Scientist: The target is a bacterial DUF1330 domain-containing protein, possibly just one domain of it, and the binder is a 92-residue minibinder. I number each chain from its first residue.

Target sequence: MSAPTARCHLEPTREAGRRFIQRGLVGEVTMLNLLRFREVADYGATPELAPAHPISGAEAFERYIRHTLPLLRQTGGELLYLGSAQAWLIGPENERWDRVMLVRQSSVEAFLGFASHAGYLEGLGHRTAALEDSRLLPMTAHPFTAVEGARP

Starting binder sequence: MERMKKLLEEALEALEDYYESLGKENTIAAQFVLGSIDLLLEMLENGELEGFDEFVEKFVEAINEAVDEDVVEEDADDIIEEIIEVFRRRRR

Predicted structure:
Amino acid sequence: MSAPTARCHLEPTREAGRRFIQRGLVGEVTMLNLLRFREVADYGATPELAPAHPISGAEAFERYIRHTLPLLRQTGGELLYLGSAQAWLIGPENERWDRVMLVRQSSVEAFLGFASHAGYLEGLGHRTAALEDSRLLPMTAHPFTAVEGARP
Amino acid sequence: MERMKKLLEEALEALEDYYESLGKENTIAAQFVLGSIDLLLEMLENGELEGFDEFVEKFVEAINEAVDEDVVEEDADDIIEEIIEVFRRRRR
């Protein structure tokens, strides 16, 4: 593999990890996941996880979710939203995402416990096999008066 | 200062080698563990770890022991949490 990689982002960098920790976030953190699937899952890096027959990237990601969702709940996390997407309504015309998730973690420490859990790591190969590209954006709640009382 | 920096750099190398030997250098857990040690090195360079010599020595010993016993992944959240706690105390 000698071609320069332009823009695939499947894992954090050390610098991104350092900067995230340096933010010193307190309290709940919600992780926005933007995901684009390979047409066919590529288990080249984790052949021990490969199914007997080729499966789609979306199907491999479903295996990843089934594997990790119980662990997420055990570490105090919650899947708040899971949705399908395509092109932006407002955004770059050549950019699209296939799946969007919002995952709430009770704290930075809970997120790190989840991400370092042996059970999570055992299933991580399914995520790698599934994704052509991804974004992971940590977010914290922003107070807004209309949100506090705006239920019909 | 020089001694603490050398200890942290050696621990960082040991962890890098550990993760590379497993093919896991690019996982979230690995990058956060490595990034947290980079944060400690930055704090040391900035003079923010004065008086923390014993912490650094014990921290490096724990890392080397975790590598030797092949429990880095099990200990990763504790490793990072200790660094986060040091950083939070310095943000006053």

How does the starting design sit on the target?

Colleague: Mostly through two binder helices. On helix 2, I28 packs against P12, F111 and A115 of the target, F32 against G17, F20, F111 and L112, and L39 against R18, I21 and Q22. Q31 hydrogen-bonds to the backbone of R14, D38 forms a salt bridge with R14, and E42 forms one with R18. On helix 4, I80 and I84 reach I21, while R88 pairs with E109. Binder E16, on helix 1, also bridges to R14. So the site is a greasy patch edged with charge, much of it arginine.

Scientist: And what do "stronger" and "weaker" rest on here?

Colleague: On computation alone. The structures are modelled, and each verdict comes from how a prediction model rates the interface, not from a laboratory measurement. Whether any of these designs really binds is unknown.

Scientist: First round: F to V at position 32, in the middle of helix 2. What happens?

Colleague: F32 lies against target residues G17, F20, F111 and L112. With valine there, the modelled interaction gets stronger, so the mutation is kept and becomes the baseline. V32 touches F20, I21 and L112, giving up G17 and F111. Nearby, D38 loses its salt bridge with R14, so not every change is a gain. Probably the smaller side chain suits this crowded, greasy spot better than the bulky ring.

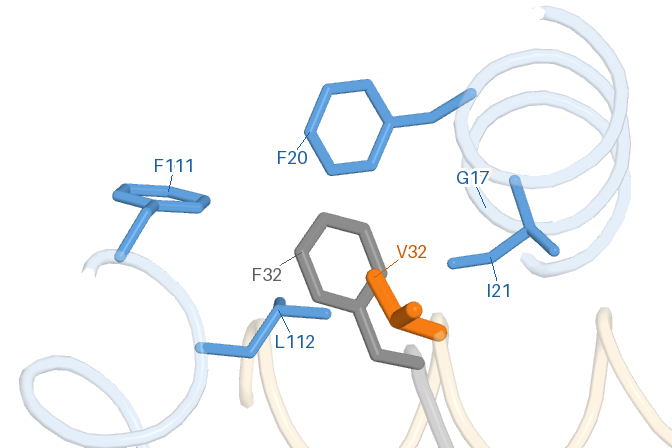
F to V at position 32 with target residues G17, F20, I21, F111 and L112; the old side chain is gray, the new one orange and the target's residues blue. Only one of the repeated predictions is pictured each time, with dashes for its possible hydrogen bonds; the discussion ignores those that don't recur across predictions.

Scientist: Next, two mutations together: G to Q at position 35 on helix 2, and I to M at position 83 on helix 4.

Colleague: Both old residues are marginal. G35 just grazes R14, G17 and R18 of the target, and I83 just grazes I21. The double mutant is much less likely to bind, by the model, and the baseline stays put. Neither new side chain is placed with any confidence. Glutamine adds bulk where glycine has no side chain, which may be part of the trouble, but the pair can't be separated.

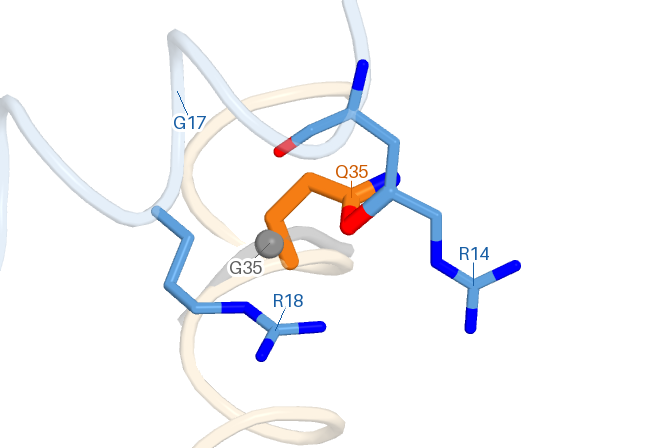
G to Q at position 35, with target residues R14, G17 and R18.

Scientist: Now F to V at position 87, towards the end of helix 4.

Colleague: In the baseline, F87 packs against the target's I21. The change is predicted to bind better, and V87 joins V32 in the baseline. The valine rests on Q22 instead of I21. Elsewhere, D38 regains its salt bridge with R14 and also touches R18, though E16 no longer packs against R14. A smaller side chain may simply let the neighbours settle better.

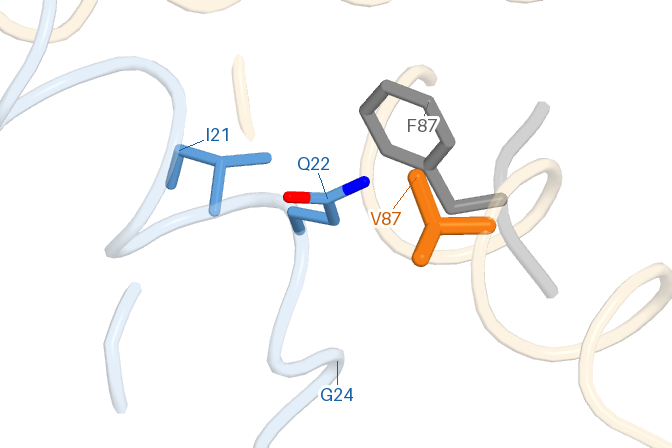
F to V at position 87, with target residues I21, Q22 and G24.

Scientist: Then V to F at position 32, putting the original residue back, now with V87 present.

Colleague: V32 is touching F20, I21 and L112 of the target. With phenylalanine back, the design is expected to be a far weaker binder, and the mutation is dropped. F32 returns to G17, F20, F111 and L112, the same contacts it had at the start. More aromatic surface doesn't pay here, which again suggests that size is the problem.

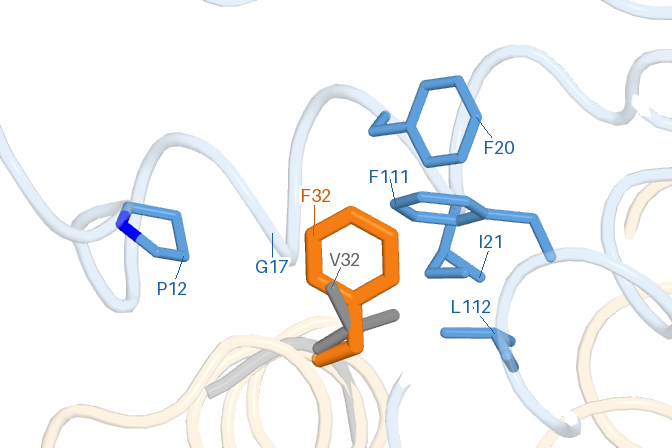
V to F at position 32, with target residues P12, G17, F20, I21, F111 and L112.

Scientist: Another pair on helix 2: Q to W at position 31 and D to Q at position 38.

Colleague: Q31 packs on P12, T13 and R14 and hydrogen-bonds to the backbone of R14. D38 holds its salt bridge with R14 and packs on R18. With both replaced, the modelled interaction gets much weaker, and the baseline is unchanged. The model can't settle either new side chain. Glutamine has no charge to offer R14, so a lost salt bridge is a plausible part of the cost, but the tryptophan came with it and the blame can't be divided.

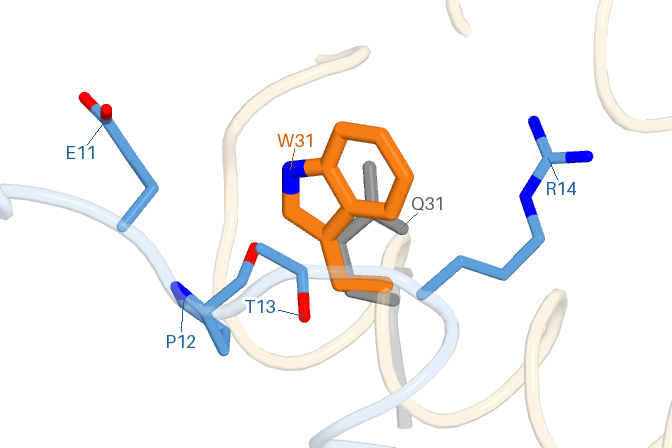
Q to W at position 31, with target residues E11, P12, T13 and R14.

Scientist: On helix 1, L to W at position 12.

Colleague: L12 packs against the target's R14. The tryptophan version is predicted to bind worse, so leucine stays. W12 still packs against R14, and the listed contacts don't explain the drop.

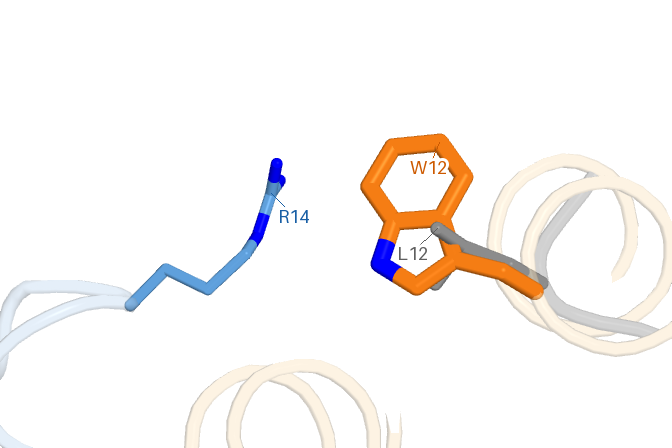
L to W at position 12, with target residue R14.

Scientist: I to V at position 37, on helix 2?

Colleague: I37 has no lasting contact with the target. The model sees practically no difference, and the baseline keeps isoleucine. V37 doesn't touch the target either, though E16 packs against R14 again. A small trim between two greasy residues, away from the target, would be expected to matter little.

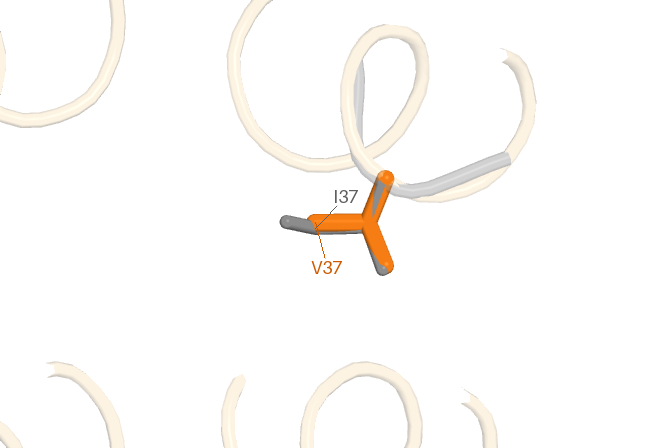
I to V at position 37, with no target residue close enough to be drawn.

Scientist: Two at once: V to Y at position 32 and G to D at position 35.

Colleague: V32 packs on F20, I21 and L112, and G35 only skims R14, G17 and R18. Together the mutations make the design much less likely to bind, by the model, and neither is carried forward. Both new side chains lack a trustworthy position. Tyrosine brings back an aromatic ring at 32, which fits the trouble with phenylalanine there, but the aspartate could be contributing as well.

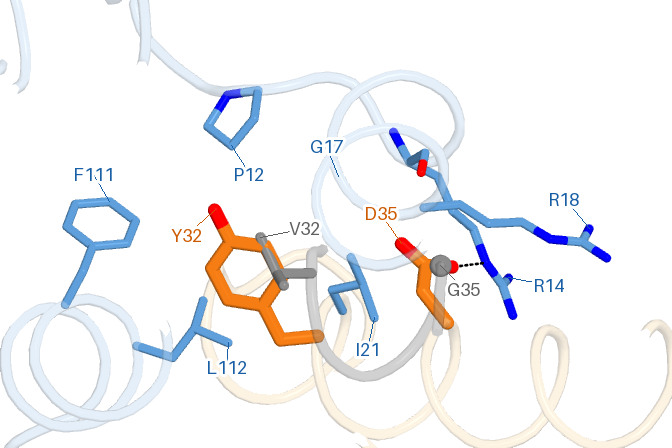
V to Y at position 32 and G to D at position 35, with target residues P12, R14, G17, R18, I21, F111 and L112.

Scientist: S to K at position 36, also on helix 2.

Colleague: S36 is a small residue packed against the target's I21. Lysine there is predicted to bind far worse, and serine remains. K36 has no reliable placement in the model. A long, charged side chain is probably a poor partner for greasy I21.

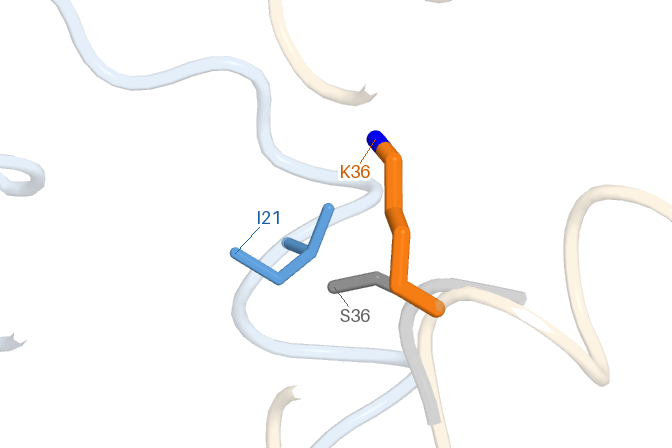
S to K at position 36, with target residue I21.

Scientist: On helix 4, E to M at position 81.

Colleague: E81 packs against the target's E109 even though both carry negative charge. Methionine removes that clash of charge, yet the design is expected to be a weaker binder, and the baseline keeps glutamate. M81 still packs on E109, and D77 picks up G113. Nothing in these contacts accounts for the loss.

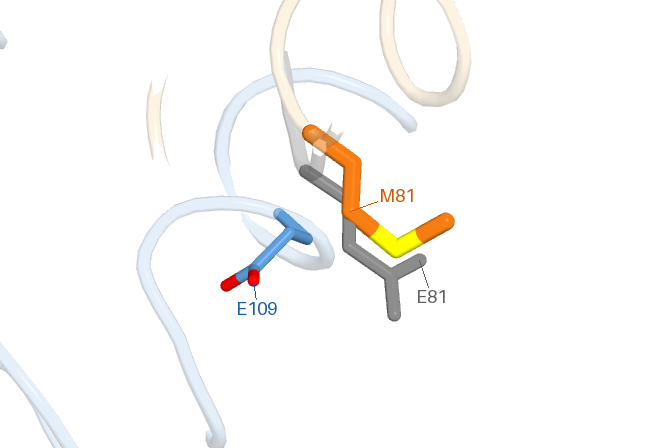
E to M at position 81, with target residue E109.

Scientist: L to W at position 39, on helix 2.

Colleague: L39 packs on R18, I21 and Q22 of the target. By the model, the tryptophan version is less likely to bind, and leucine holds its place. W39 touches the same three residues, but D38 loses its packing on R18 and R88 its packing on V26. The extra bulk may be disturbing its neighbours.

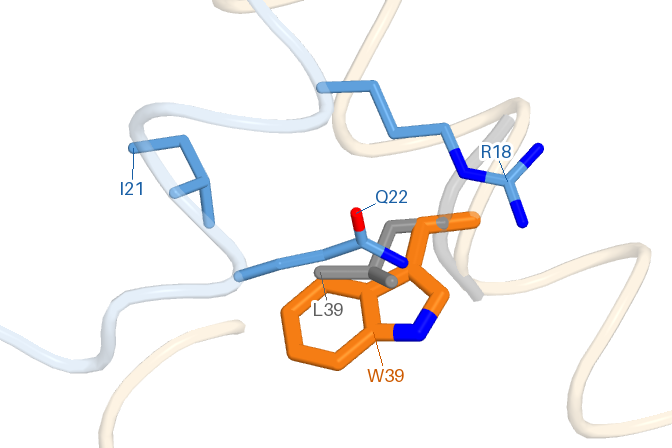
L to W at position 39, with target residues R18, I21 and Q22.

Scientist: E to L at position 42, further along the same helix?

Colleague: E42 makes a salt bridge with the target's R18. Swapping it leaves the predicted binding about level, so the baseline stays as it is. L42 packs against R18 instead, and that greasy contact seems to make up for the lost charge pairing.

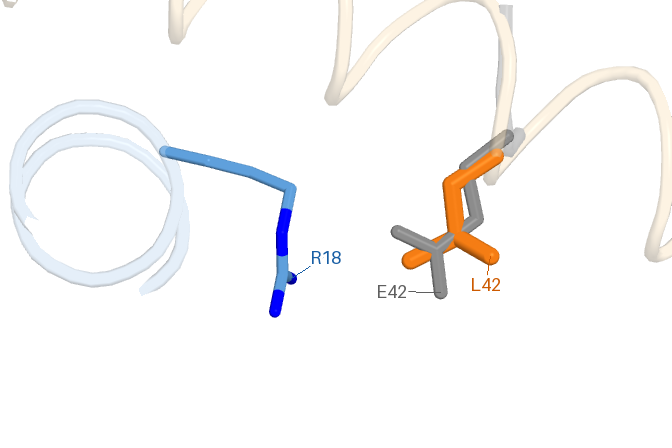
E to L at position 42, with target residue R18.

Scientist: A pair across two helices: L to E at position 12 and L to T at position 39.

Colleague: L12 packs on R14, and L39 on R18, I21 and Q22. The modelled interaction gets weaker with both changed, and neither is kept. E12 does gain a salt bridge with R14, but D38 loses its own to the same arginine. T39 hydrogen-bonds to the backbone of R18 and still packs on I21 and Q22. Perhaps one acid merely replaces another at R14 while threonine offers less greasy surface, though the two effects can't be told apart.

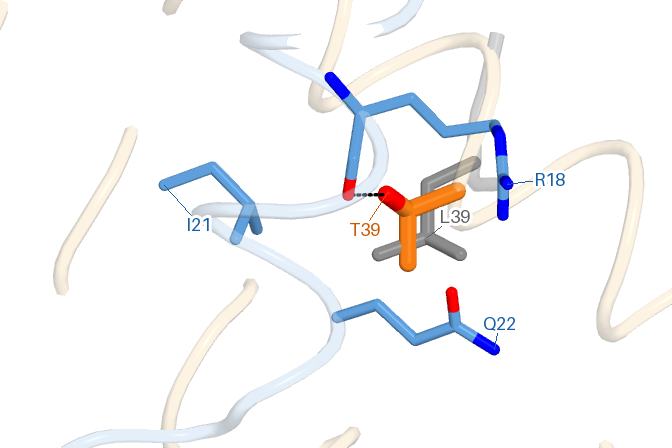
L to T at position 39, with target residues R18, I21 and Q22.

Scientist: On helix 4, D to S at position 77 with E to L at position 81.

Colleague: Both old residues pack on the target's E109, acid against acid. The prediction barely moves, and the baseline is untouched. S77 and L81 both still pack on E109. Taking away two negative charges beside a third brings no visible benefit, and the contacts don't say why.

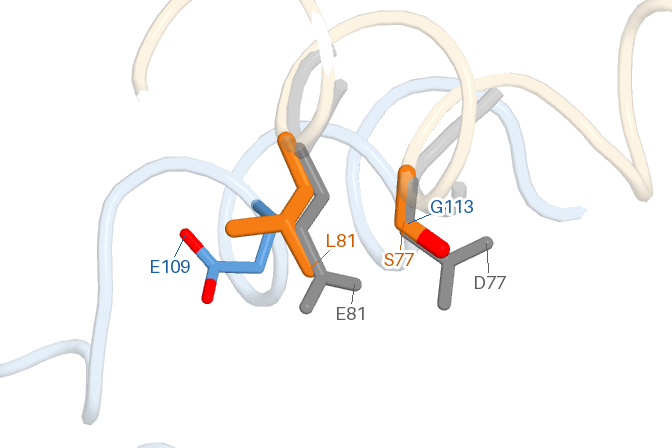
D to S at position 77 and E to L at position 81, with target residues E109 and G113.

Scientist: And I to V at position 80 with I to L at position 84, on that helix?

Colleague: I80 packs on I21 and L112, and I84 on I21 and V108. The pair is predicted to bind better, so both mutations enter the baseline. V80 keeps only L112, while L84 holds I21 and V108 and adds E109. D77 also gains G113, and R88 gains G24. Reshaping the greasy surface may improve the fit, but the two were never tried apart.

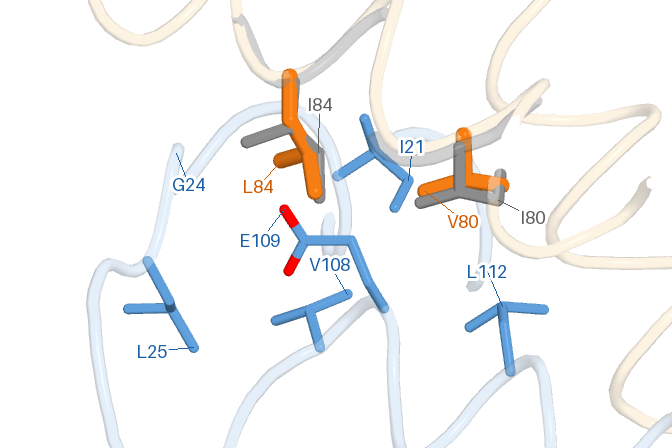
I to V at position 80 and I to L at position 84, with target residues I21, G24, L25, V108, E109 and L112.

Scientist: So which design comes out best?

Colleague: This last one, carrying V32, V80, L84 and V87. It is predicted to be a far stronger binder than the starting design, and its modelled interface is confident.

Final binder sequence: MERMKKLLEEALEALEDYYESLGKENTIAAQVVLGSIDLLLEMLENGELEGFDEFVEKFVEAINEAVDEDVVEEDADDIVEEILEVVRRRRR

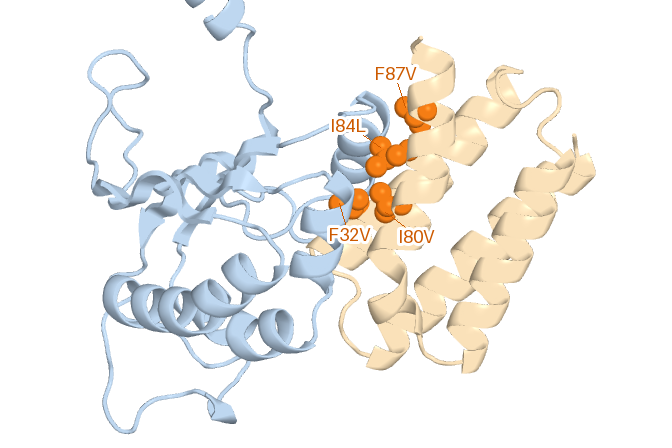
The whole final complex, target in pale blue and binder in pale orange, with the side chains that differ from the start as orange spheres.

Scientist: What does this target want from a binder, then?

Colleague: The predictions favor modest, greasy side chains over the patch formed by F20, I21, V108 and L112. Valine at 32 is the clearest case: phenylalanine does worse both times it is compared, and tyrosine fails too, though alongside another mutation. Valine also beats phenylalanine at 87. Valine at 80 with leucine at 84 helps as a pair. Leucine suits 39, where tryptophan is worse and threonine fails only in company.

Around that patch, keep small residues small. Serine at 36 is strongly preferred to lysine, and glycine at 35 looks worth keeping, though both of its replacements were tested in pairs.

For charge, the model places acids at 16 and 38 against R14, and R88 against E109. Those are sensible to preserve, but 16 and 88 were never mutated, and 38 changed only together with 31. Position 42 is flexible: glutamate or leucine serves R18 about equally well. Position 37 tolerates isoleucine or valine.

Avoid adding bulk just to gain contact: tryptophan at 12 or 39 keeps its target contacts and still scores as weaker. And don't assume that removing like charge near E109 helps. Methionine at 81 is worse, and leucine there, paired with serine at 77, changes almost nothing.